Q: How can a binder cover exposed hydrophobic side chains while satisfying the charges and backbone groups beside them? That is the problem at this site on a 4Fe-4S dicluster protein from Rikenellaceae.

Target: MVKFGFTTRKDSMIMLDKADLSLRRTLISEYPEYQLCINCGACSAVCTAAQLTSFNIREVKLNIDRGQTVSLKNEIAKCMICGKCEMICPKNVSNRKIVLLINKHLQEQHG

Starting minibinder: SFELDYMTYKMFETVRMFRRASGRKKVLIFDIFRLRIMIMDRLIRRMERSGKDMRKLRRYKRDFRRFRREARRMRRIVRIILLNQ

Co-folded model of the target and the binder:
């Protein structure tokens, strides 16, 4: 919902109306295999970080696909970049590479 | 190389996580640390083959040697934990 005449956060209601898919487009441009994911959840099932934290890489990717990236930085920091998920992925998608690309782009925005 | 910088950061973070964790959590963290040792080794060898940025390469190799020592310490601790199961 649009806030009347002022925004306490950077237009959070406008973001829902204009879901921010720019990250998704960047990821696809740099790593086209991102699109091969079938959302099967094998990656989340093998994820050690999910056993130690609330991290769920399948849900992170779904939120990226929905353009809902507000909490993204905090969630991807939980990834331990170990590569187990790539070894189990039936489409050979590397979540390790996806997380690295996200972190690289987040660093570039701040620095 | 962003990937090696980020890997180095995560390796140090993981050493701290291992120290704070208890019991079975240490076993899980060690398993991950071993996998990242393998990845970091491959990245360093790739950088060696490129012949570029020898100063950064020397720093990555120094940190990698430290991480291998940390992995050996973790293995001894984890072995004791598993033996006391």
């Amino acid at each position: 919902m649009v806030k009347f005449g002022f925004t306490t956060r950077k237009d959070s209601m406008i973001m829902l109306d204009k879901a921010d898919l720019s990250l998704r487009r960047t990821l696809i441009s740099e790593y086209p295999e991102y699109q091969l994911c079938i959302n099967c959840g094998a990656c989340s099932a093998v994820c050690t970080a999910a056993q130690l934290t609330s991290f769920n890489i399948r849900e992170v990717k779904l939120n990226i696909d929905r353009g809902q990236t507000v909490s993204l930085k905090n969630e991807i920091a939980k990834c331990m970049i170990c590569g187990k998920c790539e070894m189990i992925c039936p489409k050979n998608v590397s979540n390790r590479k996806i997380v690295l690309l996200i972190n690289k782009h987040l660093q570039e925005q701040h620095g | 190389s962003f990937e090696l910088d980020y890997m180095t950061y995560k390796m140090f973070e993981t050493v701290r996580m291992f120290r704070r964790a208890s019991g079975r959590k240490k076993v899980l963290i060690f398993d991950i640390f071993r996998l990242r040792i393998m990845i970091m080794d491959r990245l360093i060898r790739r950088m060696e083959r490129s012949g570029k940025d020898m100063r950064k390469l020397r720093r990555y190799k120094r940190d990698f040697r430290r991480f291998r020592r940390e992995a050996r310490r973790m293995r001894r601790i984890v072995r004791i934990i598993l033996l006391n199961q």

A: The binder starts with two helices laid across the target's Cys79–Gly83 loop and its neighboring helices. All structures here are computed models, and the outcomes are predictions drawn from them, not measurements.

Q: Would the binder bind better or worse after Phe2→Ser, Met7→Val and Leu28→His?

A: Far worse, by prediction, so the start remains the template, the design each round builds on. Phe2 lay against target Asn103, Lys104 and Gln107, Met7 against Ile81, and Leu28 against Gln51. The variant has no reliable placement, perhaps because so much hydrophobic surface goes at once.

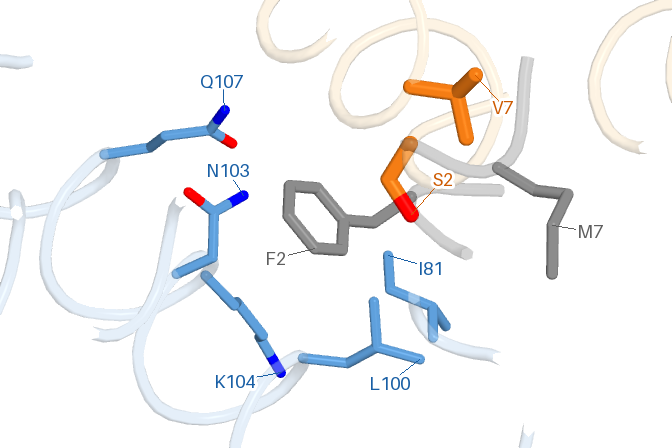
Phe2→Ser and Met7→Val near target Ile81 and Asn103, with old side chains gray, new ones orange and target residues blue. Here and below, any dashes link polar atoms that lie close in one sampled model; the text follows the consensus of the predictions, so the two can differ.

Q: Do Asp31→Asn, Ile32→Ala and Ile39→Leu give the target a stronger partner?

A: Yes, a stronger predicted partner, and the new template. Ala32 keeps target Thr48 and Met80 but releases Cys82, which binder Arg36 now touches. Position 39 still meets target Arg96, and 31 has no lasting contact either way. A smaller residue 32 may let the helix settle, though its effect isn't isolated.

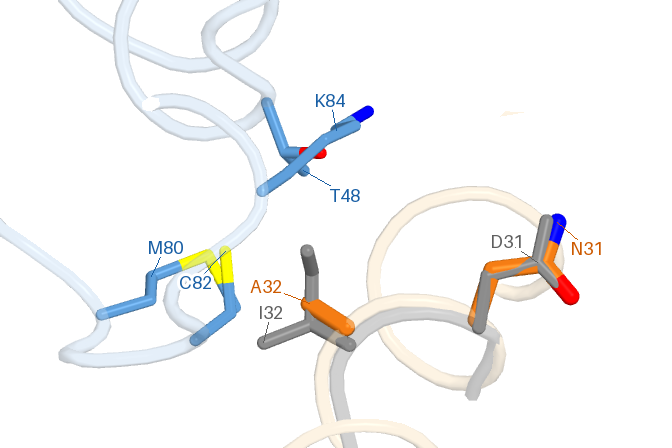
Ile32→Ala and Asp31→Asn with target Thr48, Met80 and Cys82.

Q: After Leu4→Met and Ile29→Tyr, how well does it bind?

A: Better, the prediction says, and both carry forward. Ile29 reached only target Leu52, whereas Tyr29 also covers Met80, plausibly burying more hydrophobic surface. Target Thr48 trades binder Ala32 for Leu28, and position 4 stays out of steady contact.

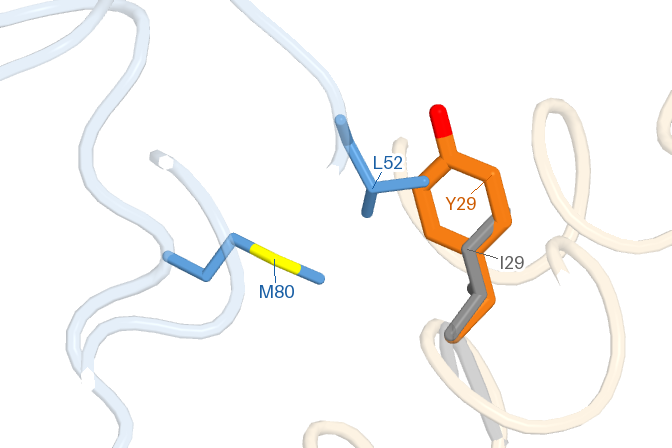
Ile29→Tyr with target Leu52 and Met80.

Q: Is binding better or worse with Lys10→Leu, Leu28→Glu and Ala32→Leu?

A: Much worse in the model, with no dependable pose, so the template stays. Leucine cannot replace Lys10's hydrogen bonds to the target backbone at Ala77 and Cys79. Glu28 may also bring unwelcome charge beside target Leu52, and Leu32 may crowd Met80.

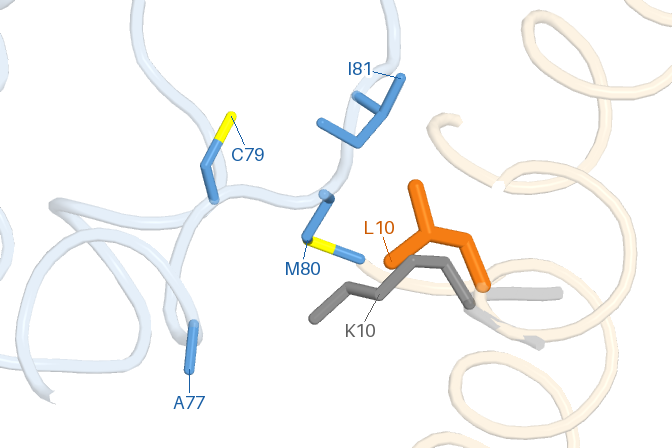
Lys10→Leu, overlaid on the earlier pose, with target Ala77, Cys79 and Ile81.

Q: Would Met7→Tyr, Arg36→Tyr and Leu43→Trp make a stronger partner?

A: No, a far weaker one is predicted, and none is kept. Met7 only grazed target Ile81 and Arg96, while Tyr7 hydrogen-bonds to both. Tyr36 preserves arginine's loop contacts, and Trp43 holds nothing steadily. Binder Phe2 loses target Leu100 and binder Leu39 loses Cys82, but the contacts hardly explain so large a drop.

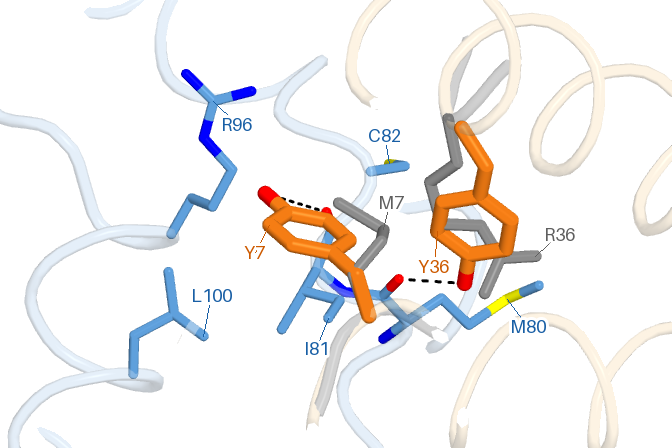
Arg36→Tyr and Met7→Tyr with target Met80, Ile81 and Arg96.

Q: How well does it bind after Glu3→Asp and Leu35→Gln?

A: Far less well, by prediction, so both are dropped. The shorter Asp3 loses Glu3's salt bridge to target Arg96, suggesting that reach matters as well as charge. Gln35 keeps target Cys82 but gives up leucine's contact with Lys84.

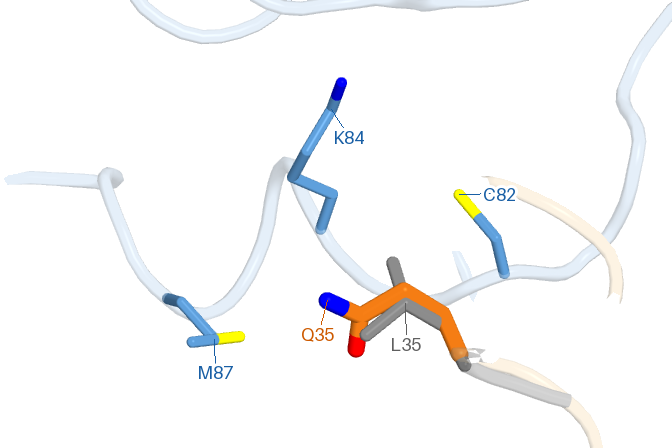
Leu35→Gln with target Cys82 and Lys84.

Q: Would it bind better or worse after Thr8→Ser, Lys25→Arg and Arg36→Met?

A: Better, as modelled, and this becomes the template. Arg25 adds a hydrogen bond to target Leu52's backbone. Met36 keeps only target Cys82, surrendering Ile81 and a backbone bond to Met80, while binder Ala32 regains Thr48. Position 8 makes no steady contact. The new bond, or less charge against the loop, may help.

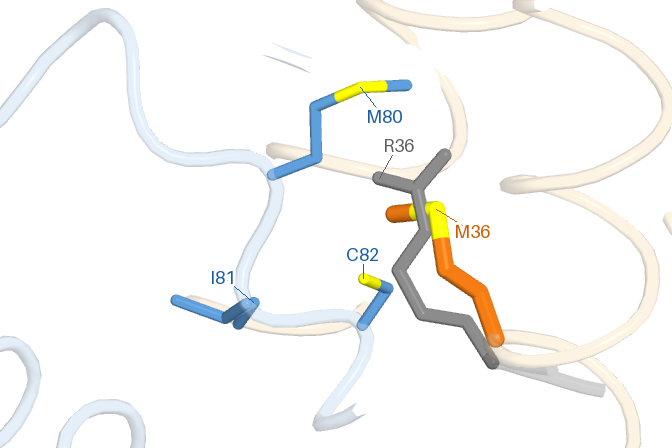
Arg36→Met with target Met80, Ile81 and Cys82.

Q: Do Phe2→Tyr, Leu28→Ile and Leu39→Glu yield a stronger partner?

A: No, a weaker predicted one, leaving the template unchanged. Tyr2 bonds to the target backbone but loses Leu100, and Ile28 loses target Thr48. Glu39 forms a salt bridge with target Arg96 but leaves Cys82, and binder Arg42 now sits near that like-charged arginine. The new polar contacts apparently don't repay these costs.

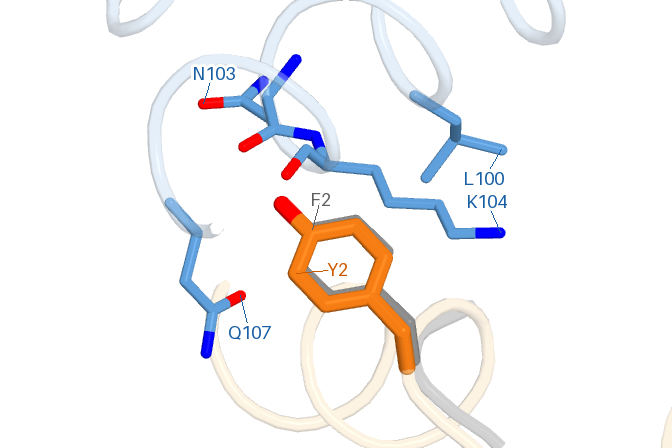
Phe2→Tyr with target Leu100, Asn103 and Lys104.

Q: After Leu28→Asn and Tyr29→Ala, how well does it bind?

A: Less well, the model suggests, so neither stays. Asn28 exchanges packing against target Thr48, Gln51 and Leu52 for a hydrogen bond to Gln51. Ala29 scarcely reaches target Leu52 and Met80, probably leaving that patch poorly covered.

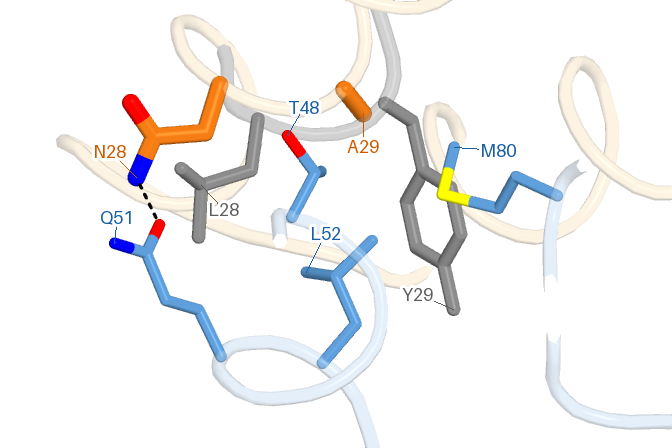
Leu28→Asn and Tyr29→Ala with target Gln51, Leu52 and Met80.

Q: Is it better or worse with Tyr6→Trp and Arg25→Ile?

A: Worse, by prediction, and the template holds. Both retain their packing partners, but Trp6 lacks tyrosine's hydrogen bond to target Asn103, and Ile25 lacks arginine's to Leu52. Binder Arg24 also loses its bond to target Gln51. Packing alone seems insufficient here.

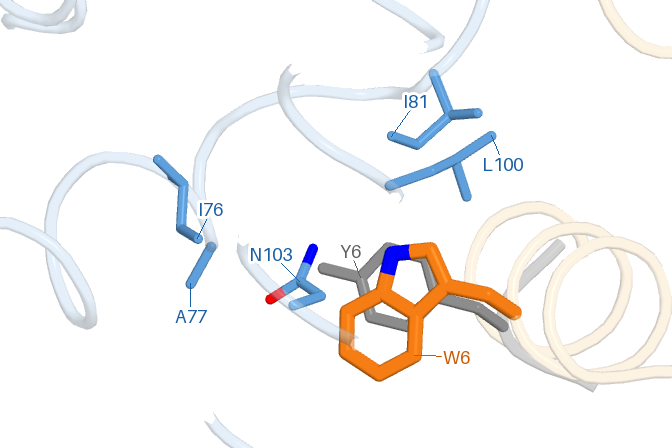
Tyr6→Trp with target Ile81, Leu100 and Asn103.

Q: Does the target get a stronger partner from Lys10→Gln and Leu39→Phe?

A: No, a much weaker one is expected, so both are discarded. Phe39 adds target Gly83 to leucine's contacts. Gln10 still touches target Ile81 but loses the backbone bonds to Ala77 and Cys79. Lysine's ammonium group suits exposed carbonyls, making its loss a plausible cause, though phenylalanine's bulk could contribute.

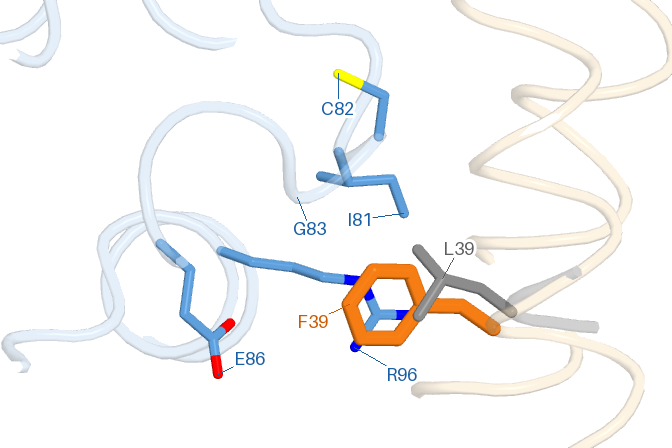
Leu39→Phe with target Cys82, Gly83 and Arg96.

Q: How well does it bind with Phe2→Asp, Tyr6→His and Lys10→Ile?

A: Far less well, as computed, and the template stands. No trustworthy arrangement emerges. The replacements presumably strip hydrophobic cover from target Ile81 and Leu100 while removing lysine's backbone bonds.

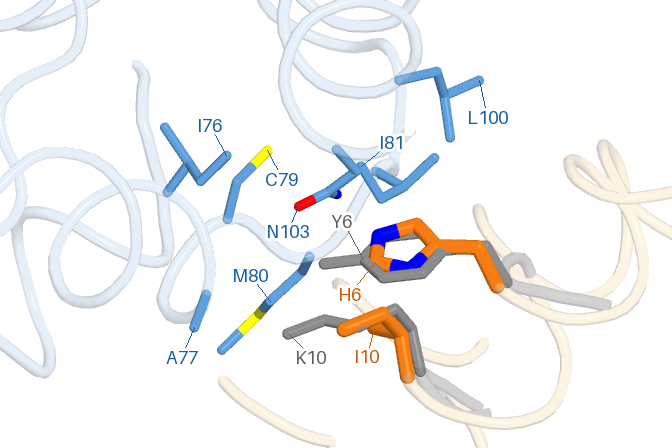
Tyr6→His and Lys10→Ile with target Ala77, Ile81 and Asn103.

Q: Would it bind better or worse after Phe2→Tyr and Thr14→Val?

A: Neither: predicted binding is similar, and the template is retained. Tyr2 keeps target Leu100 this time, losing Gln107 but bonding to Lys104's backbone. Val14 touches target Met80 as threonine did. Both positions seem to tolerate similar shapes.

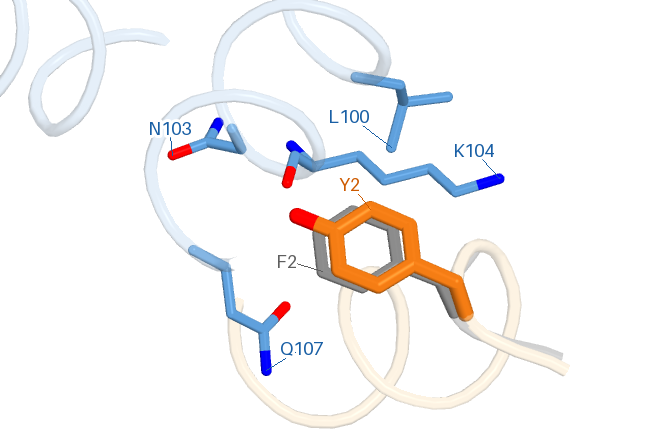
Phe2→Tyr with target Leu100, Lys104 and Gln107.

Q: Do Tyr29→Ile, Ala32→Ile and Met36→Arg make a stronger partner?

A: No, a far weaker one in the model, so these reversions are dropped. Ile29 loses target Met80. Ile32 reaches target Cys82 and Arg36 regains its bond to Met80, yet binder Leu35 and Leu39 both lose Cys82. Bulk at 32 may prop the helix away from the loop.

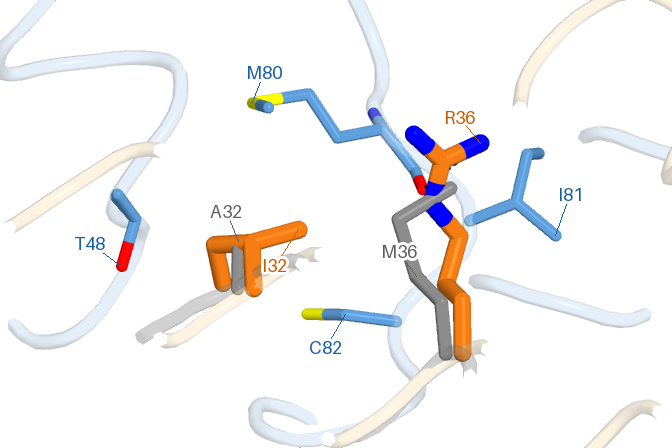
Ala32→Ile and Met36→Arg with target Met80, Ile81 and Cys82.

Q: After Arg24→Phe and Tyr29→Lys, how well does it bind?

A: Much less well, by prediction, and neither carries forward. Phe24 loses arginine's hydrogen bond to target Gln51 and finds no steady substitute. Lys29 keeps target Leu52 but not Met80, again suggesting value in spanning both.

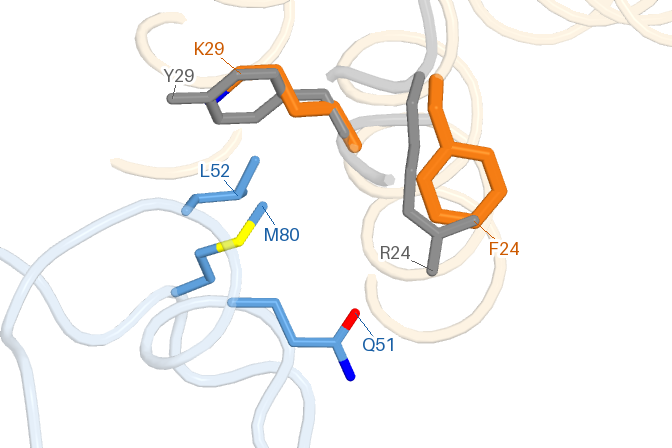
Tyr29→Lys and Arg24→Phe with target Gln51, Leu52 and Met80.

Q: Is binding better or worse after Phe2→Asn, Glu3→Ile and Leu39→Ile?

A: Worse, the prediction indicates, so the template stays. Asn2 loses phenylalanine's hold on the target helix, Ile3 cannot form the salt bridge to target Arg96, and Ile39 loses Cys82. Binder Tyr6 and Arg25 also lose hydrogen bonds, so the cost may be shared.

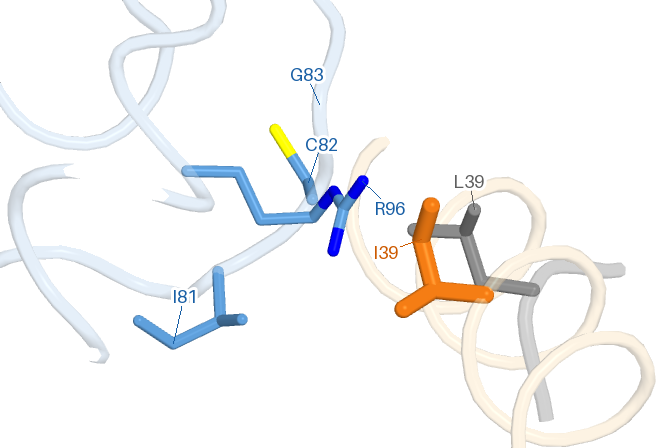
Leu39→Ile with target Cys82 and Arg96.

Q: Which design is best overall?

A: The template from round seven, predicted to bind far better than the start, with a confidently modelled interface. It carries Leu4→Met, Thr8→Ser, Lys25→Arg, Ile29→Tyr, Asp31→Asn, Ile32→Ala, Arg36→Met and Ile39→Leu.

Final sequence: SFEMDYMSYKMFETVRMFRRASGRRKVLYFNAFRLMIMLMDRLIRRMERSGKDMRKLRRYKRDFRRFRREARRMRRIVRIILLNQ

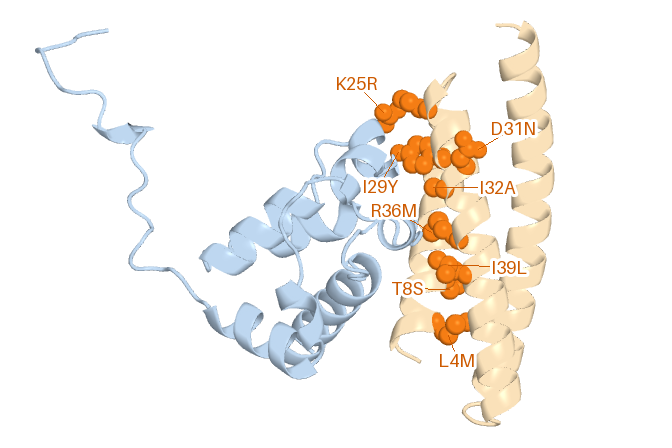
The final complex, with the target pale blue, the binder pale orange and side chains that differ from the start as orange spheres.

Q: What does this target want from a binder?

A: Replacements came in groups, so individual preferences are inferences. On the binder's first helix, the predictions favor an aromatic ring at 2 against target Leu100, Glu3 reaching target Arg96, Tyr6 bonding to target Asn103, and Lys10 bonding to the target backbone at Ala77 and Cys79.

On the second, they favor arginines at 24 and 25 for bonds to target Gln51 and Leu52, leucine at 28, tyrosine at 29 spanning target Leu52 and Met80, and a small residue at 32. Nonpolar Leu35, Met36 and Leu39 surround target Cys82.

They disfavor replacing Lys10, shortening Glu3, enlarging Ala32, and trading hydrophobic packing at 28, 35 or 39 for polar groups, even when a new hydrogen bond or salt bridge appears.